# Mutating a minibinder against the thioesterase YigI

The target was the bacterial medium/long-chain acyl-CoA thioesterase YigI.

Target sequence: MSETQRHVQPRIASSFKRQRIMDTLGAELVEADAGVVSIRLPFNRSHSQQDGYVHAGIISTIADSACGYAALTLLPESKEVLSIEFKINLLAPAKGEAFVARAEVVRQGRTISVCRAEVDARDGGTETLIATMTATIFAVDKKG

Starting binder sequence: DDYLEELKEQIRASRAFVMDRFARLAEKTPGPVTVHVRNYLEPDPKDPGRIRLTGPSATFTVN

Here is the predicted structure of the unmutated complex.
Amino acid sequence: MSETQRHVQPRIASSFKRQRIMDTLGAELVEADAGVVSIRLPFNRSHSQQDGYVHAGIISTIADSACGYAALTLLPESKEVLSIEFKINLLAPAKGEAFVARAEVVRQGRTISVCRAEVDARDGGTETLIATMTATIFAVDKKG
Amino acid sequence: DDYLEELKEQIRASRAFVMDRFARLAEKTPGPVTVHVRNYLEPDPKDPGRIRLTGPSATFTVN
């Protein structure tokens, strides 16, 4: 029997839960394993900008976090990640009932991973691509 | 342990500052825009086993 839920590595879940911004936004970690991470942001009109528009900074935050965590899913427990660079294309206004940032590792090197993310706005049964991101993630040892 | 968390927070803060300003520009710009943000990281000269943040730099491109 196939599962209807996706796997989330415990260490990614723990890290995600400690991010105050994600908690404040009500963002949810949907999957985090095998080089893939999805973060879902439900829309809340009482907390959004005028015109029901989610601030582009918030969109970039969930995409960037998804990329960093995607890289982290492939690294040993002794490693942590730093997001050192991203390029985001803002393609359409962030209007919808929910937004999903989906990231995957494009290439994993020894210390550098390149990740790509897409952010979709969901409204009813319709998905609209509102942003794309490429990010460079640097792996560091937890112990200094 | 706290060192890496502090560095991650510095990176987040620098990005939040940049993205707040460029989001306003994006709102009034018809069509797609691209924002490129880079944080410069270098060995700390006083503690070479650690990394310090210098930067960021950022660009905003219309089209």

All structures and binding outcomes described here were computed rather than measured.

## The strand and the start of the helix

Predicted binding to the target improved under A13V/T34S. Binder position 13, in the helix, made no lasting target contact as either alanine or valine. In the binder's strand, S34 kept threonine's hydrogen bond to target N89 but no longer lay against target K87. Elsewhere, binder R15 gained a hydrogen bond to the backbone of target I84, binder E27 gained one to target Q49, and binder L41 met target F138. Neither mutation could be credited alone, and both entered the baseline, the design from which further mutants were made.

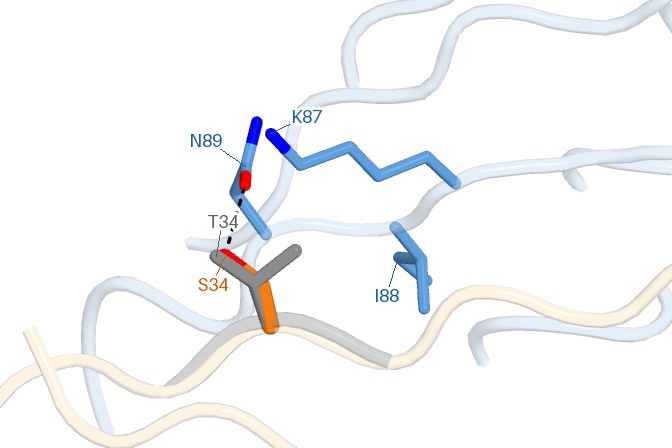
T34S beside target K87, I88 and N89, with the old side chain in gray, the new one in orange and target residues in blue. Only one of the repeated predictions is pictured each time, with dashes for its possible hydrogen bonds; some don't hold up in repeat predictions, and the text doesn't count them.

The L4H/A26Y mutant was a worse predicted binder than the baseline and was discarded. Near the start of the helix, L4 had rested against target E80, V140 and K142. Histidine kept the latter two contacts and hydrogen-bonded to the backbone of target D141. Farther along, Y26 pressed against target L90, which alanine had only grazed, and hydrogen-bonded to the backbone of target A92. The added bonds apparently did not offset the cost of one or both mutations.

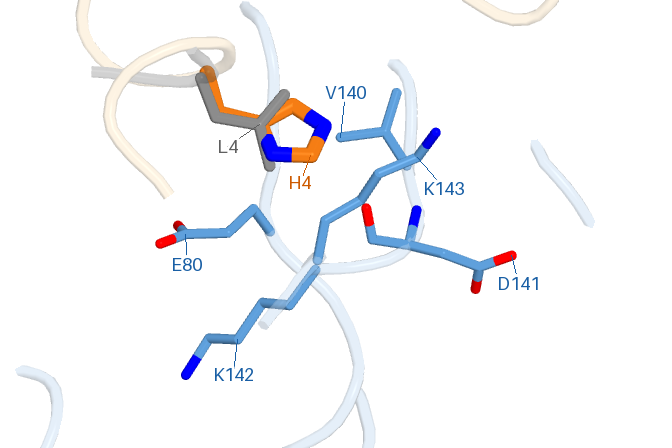
L4H with target E80, V140, D141 and K142.

V35E/G49H gave a far worse binder in the model and was rejected. Binder V35 had paired its backbone with that of target I88, whereas loop residue G49 had no regular partner. The mutant could not be placed reliably on the target. A charge beside the nonpolar I88 was a plausible cause, although the two mutations were not separated.

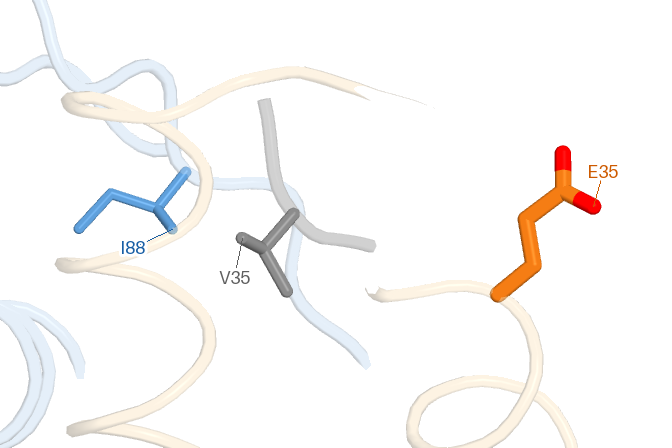
V35E near target I88, with the mutant superimposed on the earlier design's pose.

Computed binding was impaired under K8T/R38K, so neither mutation was kept. In the helix, K8 had formed a salt bridge with target E80 and lain against target L82, but the shorter threonine only brushed target V81 and L82. In the strand, K38 still touched target E85 but lacked arginine's salt bridge, despite carrying the same charge. Either lost charge pair could have mattered.

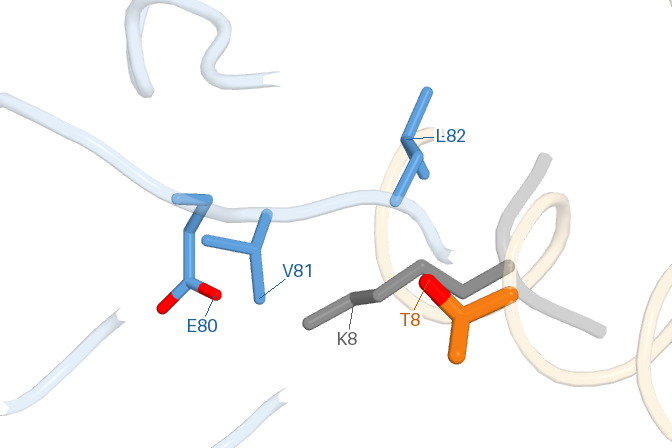
K8T with target E80, V81 and L82.

The N39L mutant was predicted to bind less well than the baseline and was set aside. This strand position kept its backbone hydrogen bond to target I84, and leucine added packing against the same residue. However, binder R15 lost its packing and one hydrogen bond with target S83, along with its bond to the I84 backbone. The local gain seemed to come at the expense of a neighboring polar network.

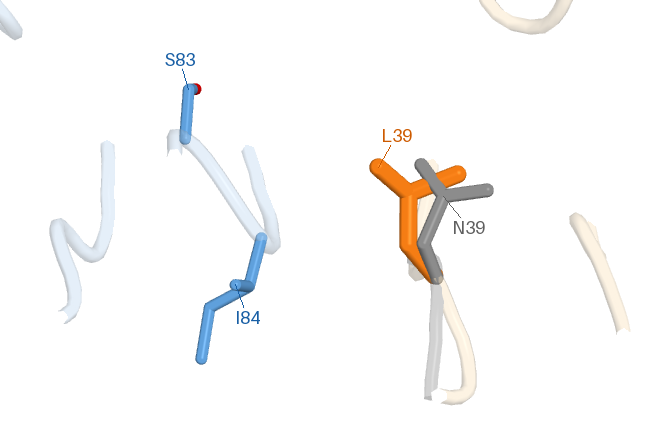
N39L beside target S83 and I84.

K8Q/R38M yielded a weaker predicted binder and was not retained. Q8 hydrogen-bonded to target E80 and the backbone of target V81, and M38 lay against target E85, but neither neutral side chain could form a salt bridge. Packing also lapsed between binder H36 and target E85, and between binder L41 and target F138. Together with K8T/R38K, this suggested that at least one of the salt bridges was valuable.

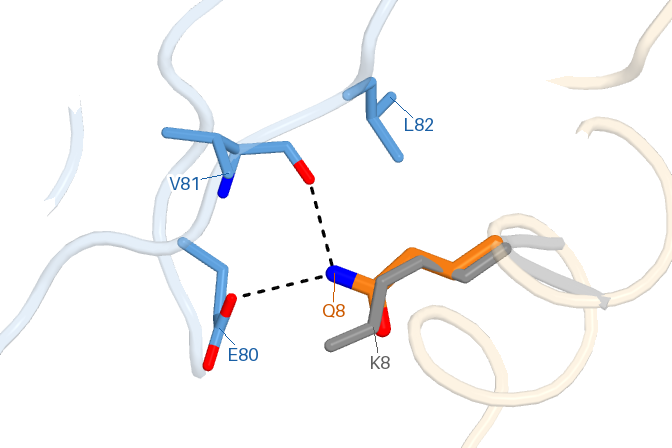
K8Q with target E80, V81 and L82.

## The middle and far end of the helix

Modelled binding improved under A23G, which joined the baseline. Alanine had made glancing contact with target H55, A56 and G57, while glycine grazed only A56. Binder R15 also stopped packing against target S83. Glycine usually destabilizes a helix, but removing a methyl group may have eased the approach to the target. The contacts alone did not explain the gain.

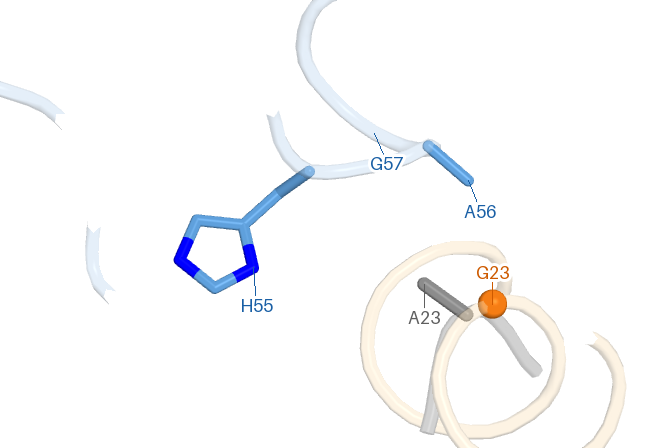
A23G facing target H55, A56 and G57.

The R15Y mutant was a better predicted binder than the baseline and replaced it. Arginine had formed a salt bridge with target D64, hydrogen-bonded to target S83 and I84, and touched target F86. Tyrosine gave up the salt bridge but packed against D64, S83 and F86. It also hydrogen-bonded to the S83 side chain and the backbones of target S83 and E85. A rigid ring tipped with a hydroxyl probably suited this partly aromatic, partly polar site.

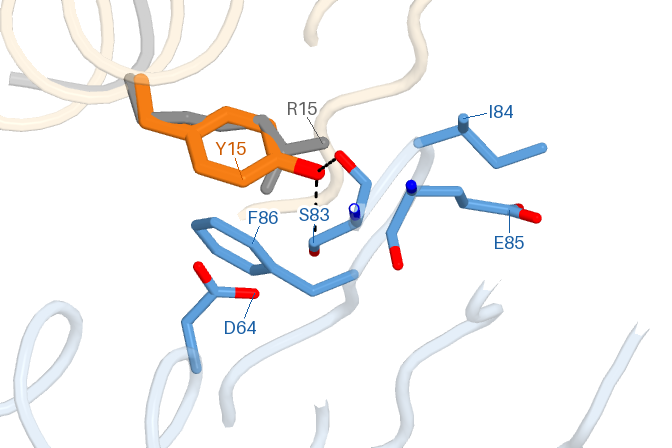
R15Y among target D64, S83, I84, E85 and F86.

M19R produced a far worse binder by prediction and was discarded. Methionine had reached from the helix to target A56, S60, F86 and I88. Arginine instead contacted target G57 and T61, with a hydrogen bond to T61 and a salt bridge to target D64. Binder Y15 lost a hydrogen bond to target S83, and binder V33 lost its packing against target L90. The new polar bonds appeared to be a poor exchange for filling a largely hydrophobic patch.

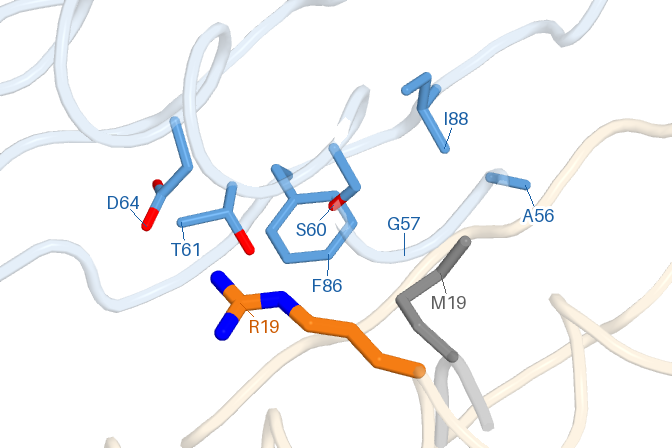
M19R with target A56, G57, S60, T61, D64, F86 and I88.

## The strand and the adjacent helix face

Binding was predicted to suffer under S34H, so serine stayed. Histidine kept the hydrogen bond to target N89 and leaned on target K87, as the original threonine had. Binder V35 gained packing against target I88, while binder V33 lost its packing against target L90. A small side chain at position 34 may have let the strand settle better, and touching K87 brought no evident benefit.

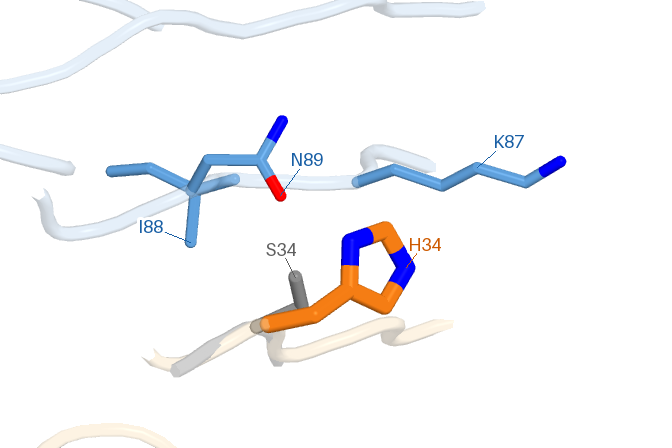
S34H beside target K87, I88 and N89.

The V35R mutant was computed to bind far worse than the baseline and was rejected. Where valine had supported backbone pairing with target I88, arginine left no dependable binding arrangement. Since the mutant carrying glutamate here had fared similarly, this strand position probably needed a compact, nonpolar side chain and tolerated neither charge.

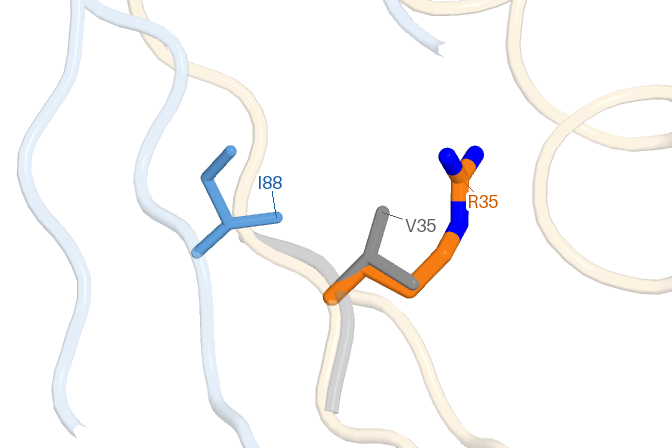
V35R near target I88.

M19E made a much poorer predicted binder and was dropped. Glutamate touched only target G57, abandoning methionine's contacts with target A56, S60, F86 and I88. As with M19R, binder Y3 reached target G144 and binder I51 reached target F138, without rescuing the design. Burying a charge costs favorable interactions with water, which may explain why neither charged side chain occupied methionine's site.

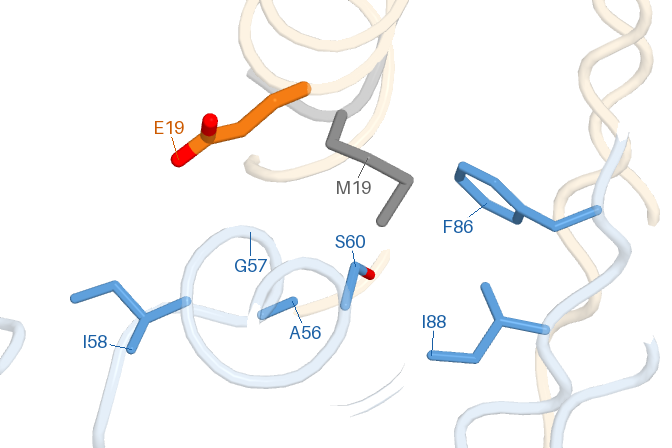
M19E with target A56, G57, S60, F86 and I88.

## The loops and the length of the helix

Expected binding was essentially preserved under R50H. Neither arginine nor histidine made a persistent target contact from this binder loop, consistent with the neutral result. The baseline kept arginine.

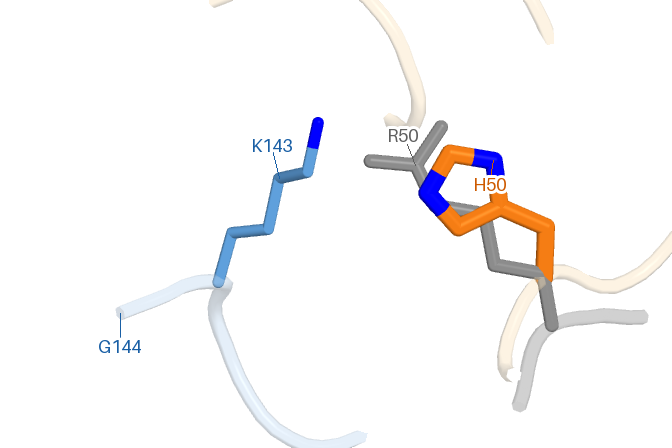
R50H with target K143 and G144.

The M19H/E27Q mutant was a far worse binder than the baseline in the model and was not kept. H19 touched target G57, S60 and F86 but missed A56 and I88, and binder V33 no longer packed against target L90. Q27 retained the hydrogen bond to target Q49 and added packing there. The earlier results at position 19 made histidine the likelier cause, although E27Q was not tested alone.

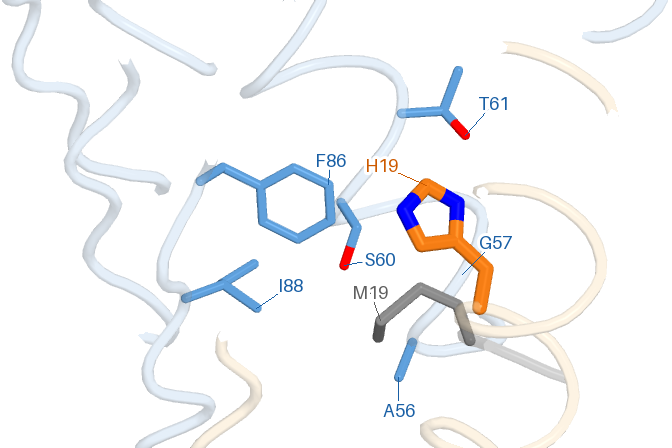
M19H among target A56, G57, S60, F86 and I88.

I11L brought little change in predicted binding, and isoleucine remained. Both isomers rested against target L82 and S83 from the helix. Binder Y15 gained a hydrogen bond to the backbone of target I84 while losing one to target S83 and its packing against target D64. Position 11 seemed to accept either branched hydrophobic shape.

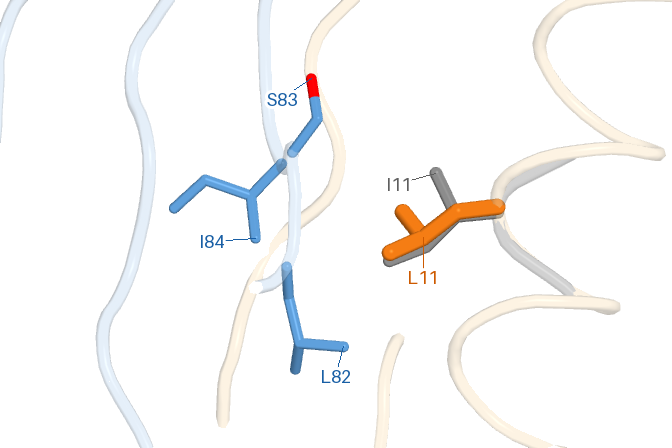
I11L beside target L82, S83 and I84.

Computed binding was severely impaired under E27Y, which was discarded. Glutamate, late in the helix, had hydrogen-bonded to target Q49, whereas tyrosine lay against target Q49 and H55 without that bond. Binder Y15 lost a hydrogen bond to target S83, and binder V33 and L41 lost their packing against target L90 and F138, respectively. These scattered losses suggested that the bulky ring had shifted the binder.

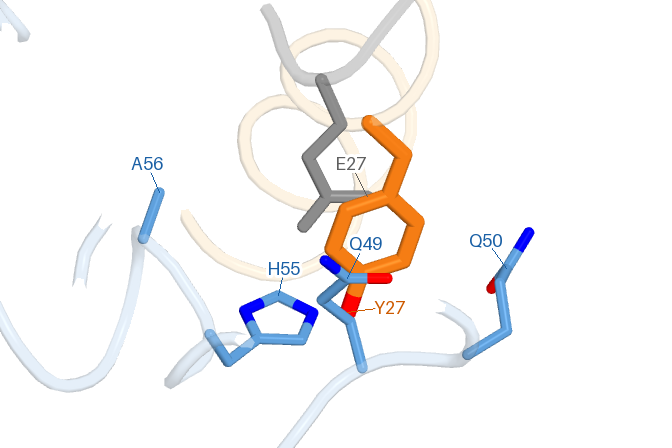
E27Y with target Q49, Q50, H55 and A56.

The M19A/P56F mutant was predicted to bind far less well than the baseline and was rejected. A19 only skimmed target A56, G57 and S60 and fell short of target F86 and I88. Binder position 56, in a loop, had no stable target contact before or after. The vacated methionine site was the probable cause, though losing the loop's proline could also have contributed.

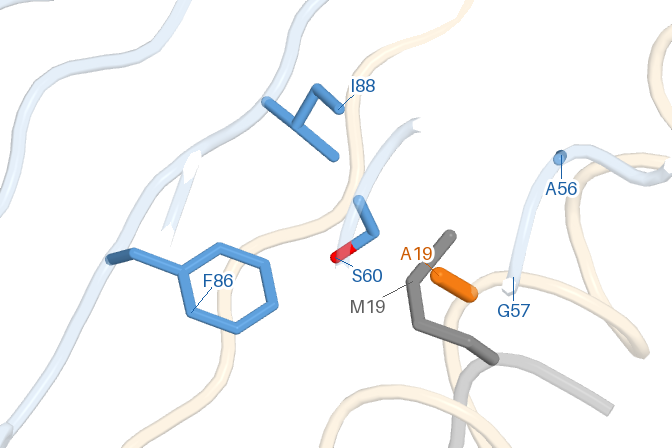
M19A facing target A56, G57, S60, F86 and I88.

G49N left modelled binding about the same and was not adopted. The loop glycine had only brushed target G144, and asparagine found no regular partner, so that faint contact appeared dispensable.

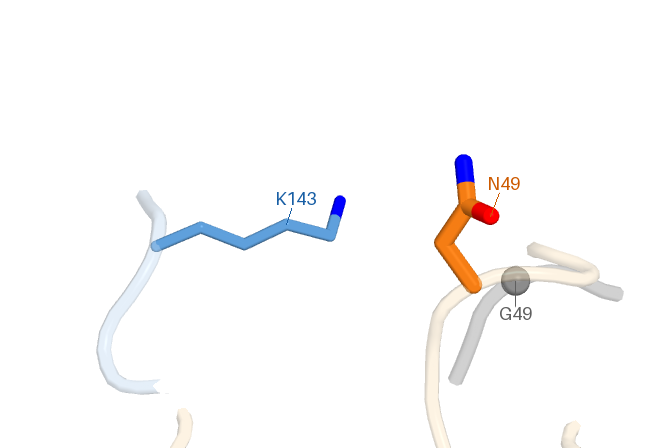
G49N near target K143.

Predicted binding was roughly preserved under E9A, and the baseline was unchanged. Unlike its helix neighbor K8, binder position 9 made no sustained target contact with either side chain, which probably explained why its charge mattered little.

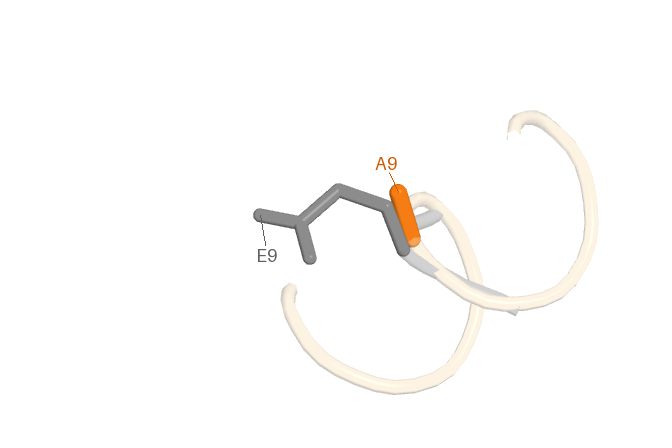
E9A, with no target residue close enough to be drawn.

## The interface as a whole

The best design carried A13V/R15Y/A23G/T34S. It was predicted to bind far better than the starting design, and its interface was modelled with confidence.

Final binder sequence: DDYLEELKEQIRVSYAFVMDRFGRLAEKTPGPVSVHVRNYLEPDPKDPGRIRLTGPSATFTVN

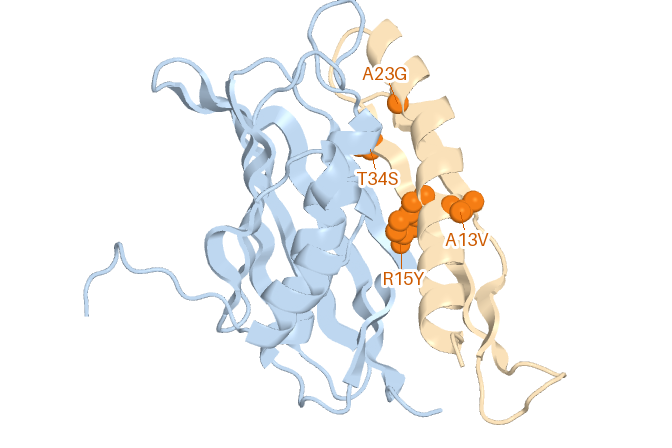
The final complex, with the target in pale blue, the binder in pale orange and side chains that differ from the start as orange spheres.

The predictions favored a binder strand whose V33, V35, V37 and N39 paired backbone to backbone with target L90, I88, F86 and I84. Along it, they preferred nonpolar valine at 35, asparagine over leucine at 39, and a small hydrogen-bonding residue at 34 facing target N89. Binder H36 and R38 lay against target E85.

On the binder's helix, they favored methionine at 19 reaching target F86 and I88, tyrosine at 15 beside target S83, glycine at 23, and a hydrogen-bonding partner for target Q49 at 27. Either isoleucine or leucine served at 11. Support for keeping binder L4, K8 and R38 came only from double mutants, and of the two salt bridges, only that from K8 to target E80 persisted in the final model.

Above all, the predictions argued against a charge at binder position 19 or 35, a side chain at 19 that left the hydrophobic patch unfilled, and a bulky ring at 27.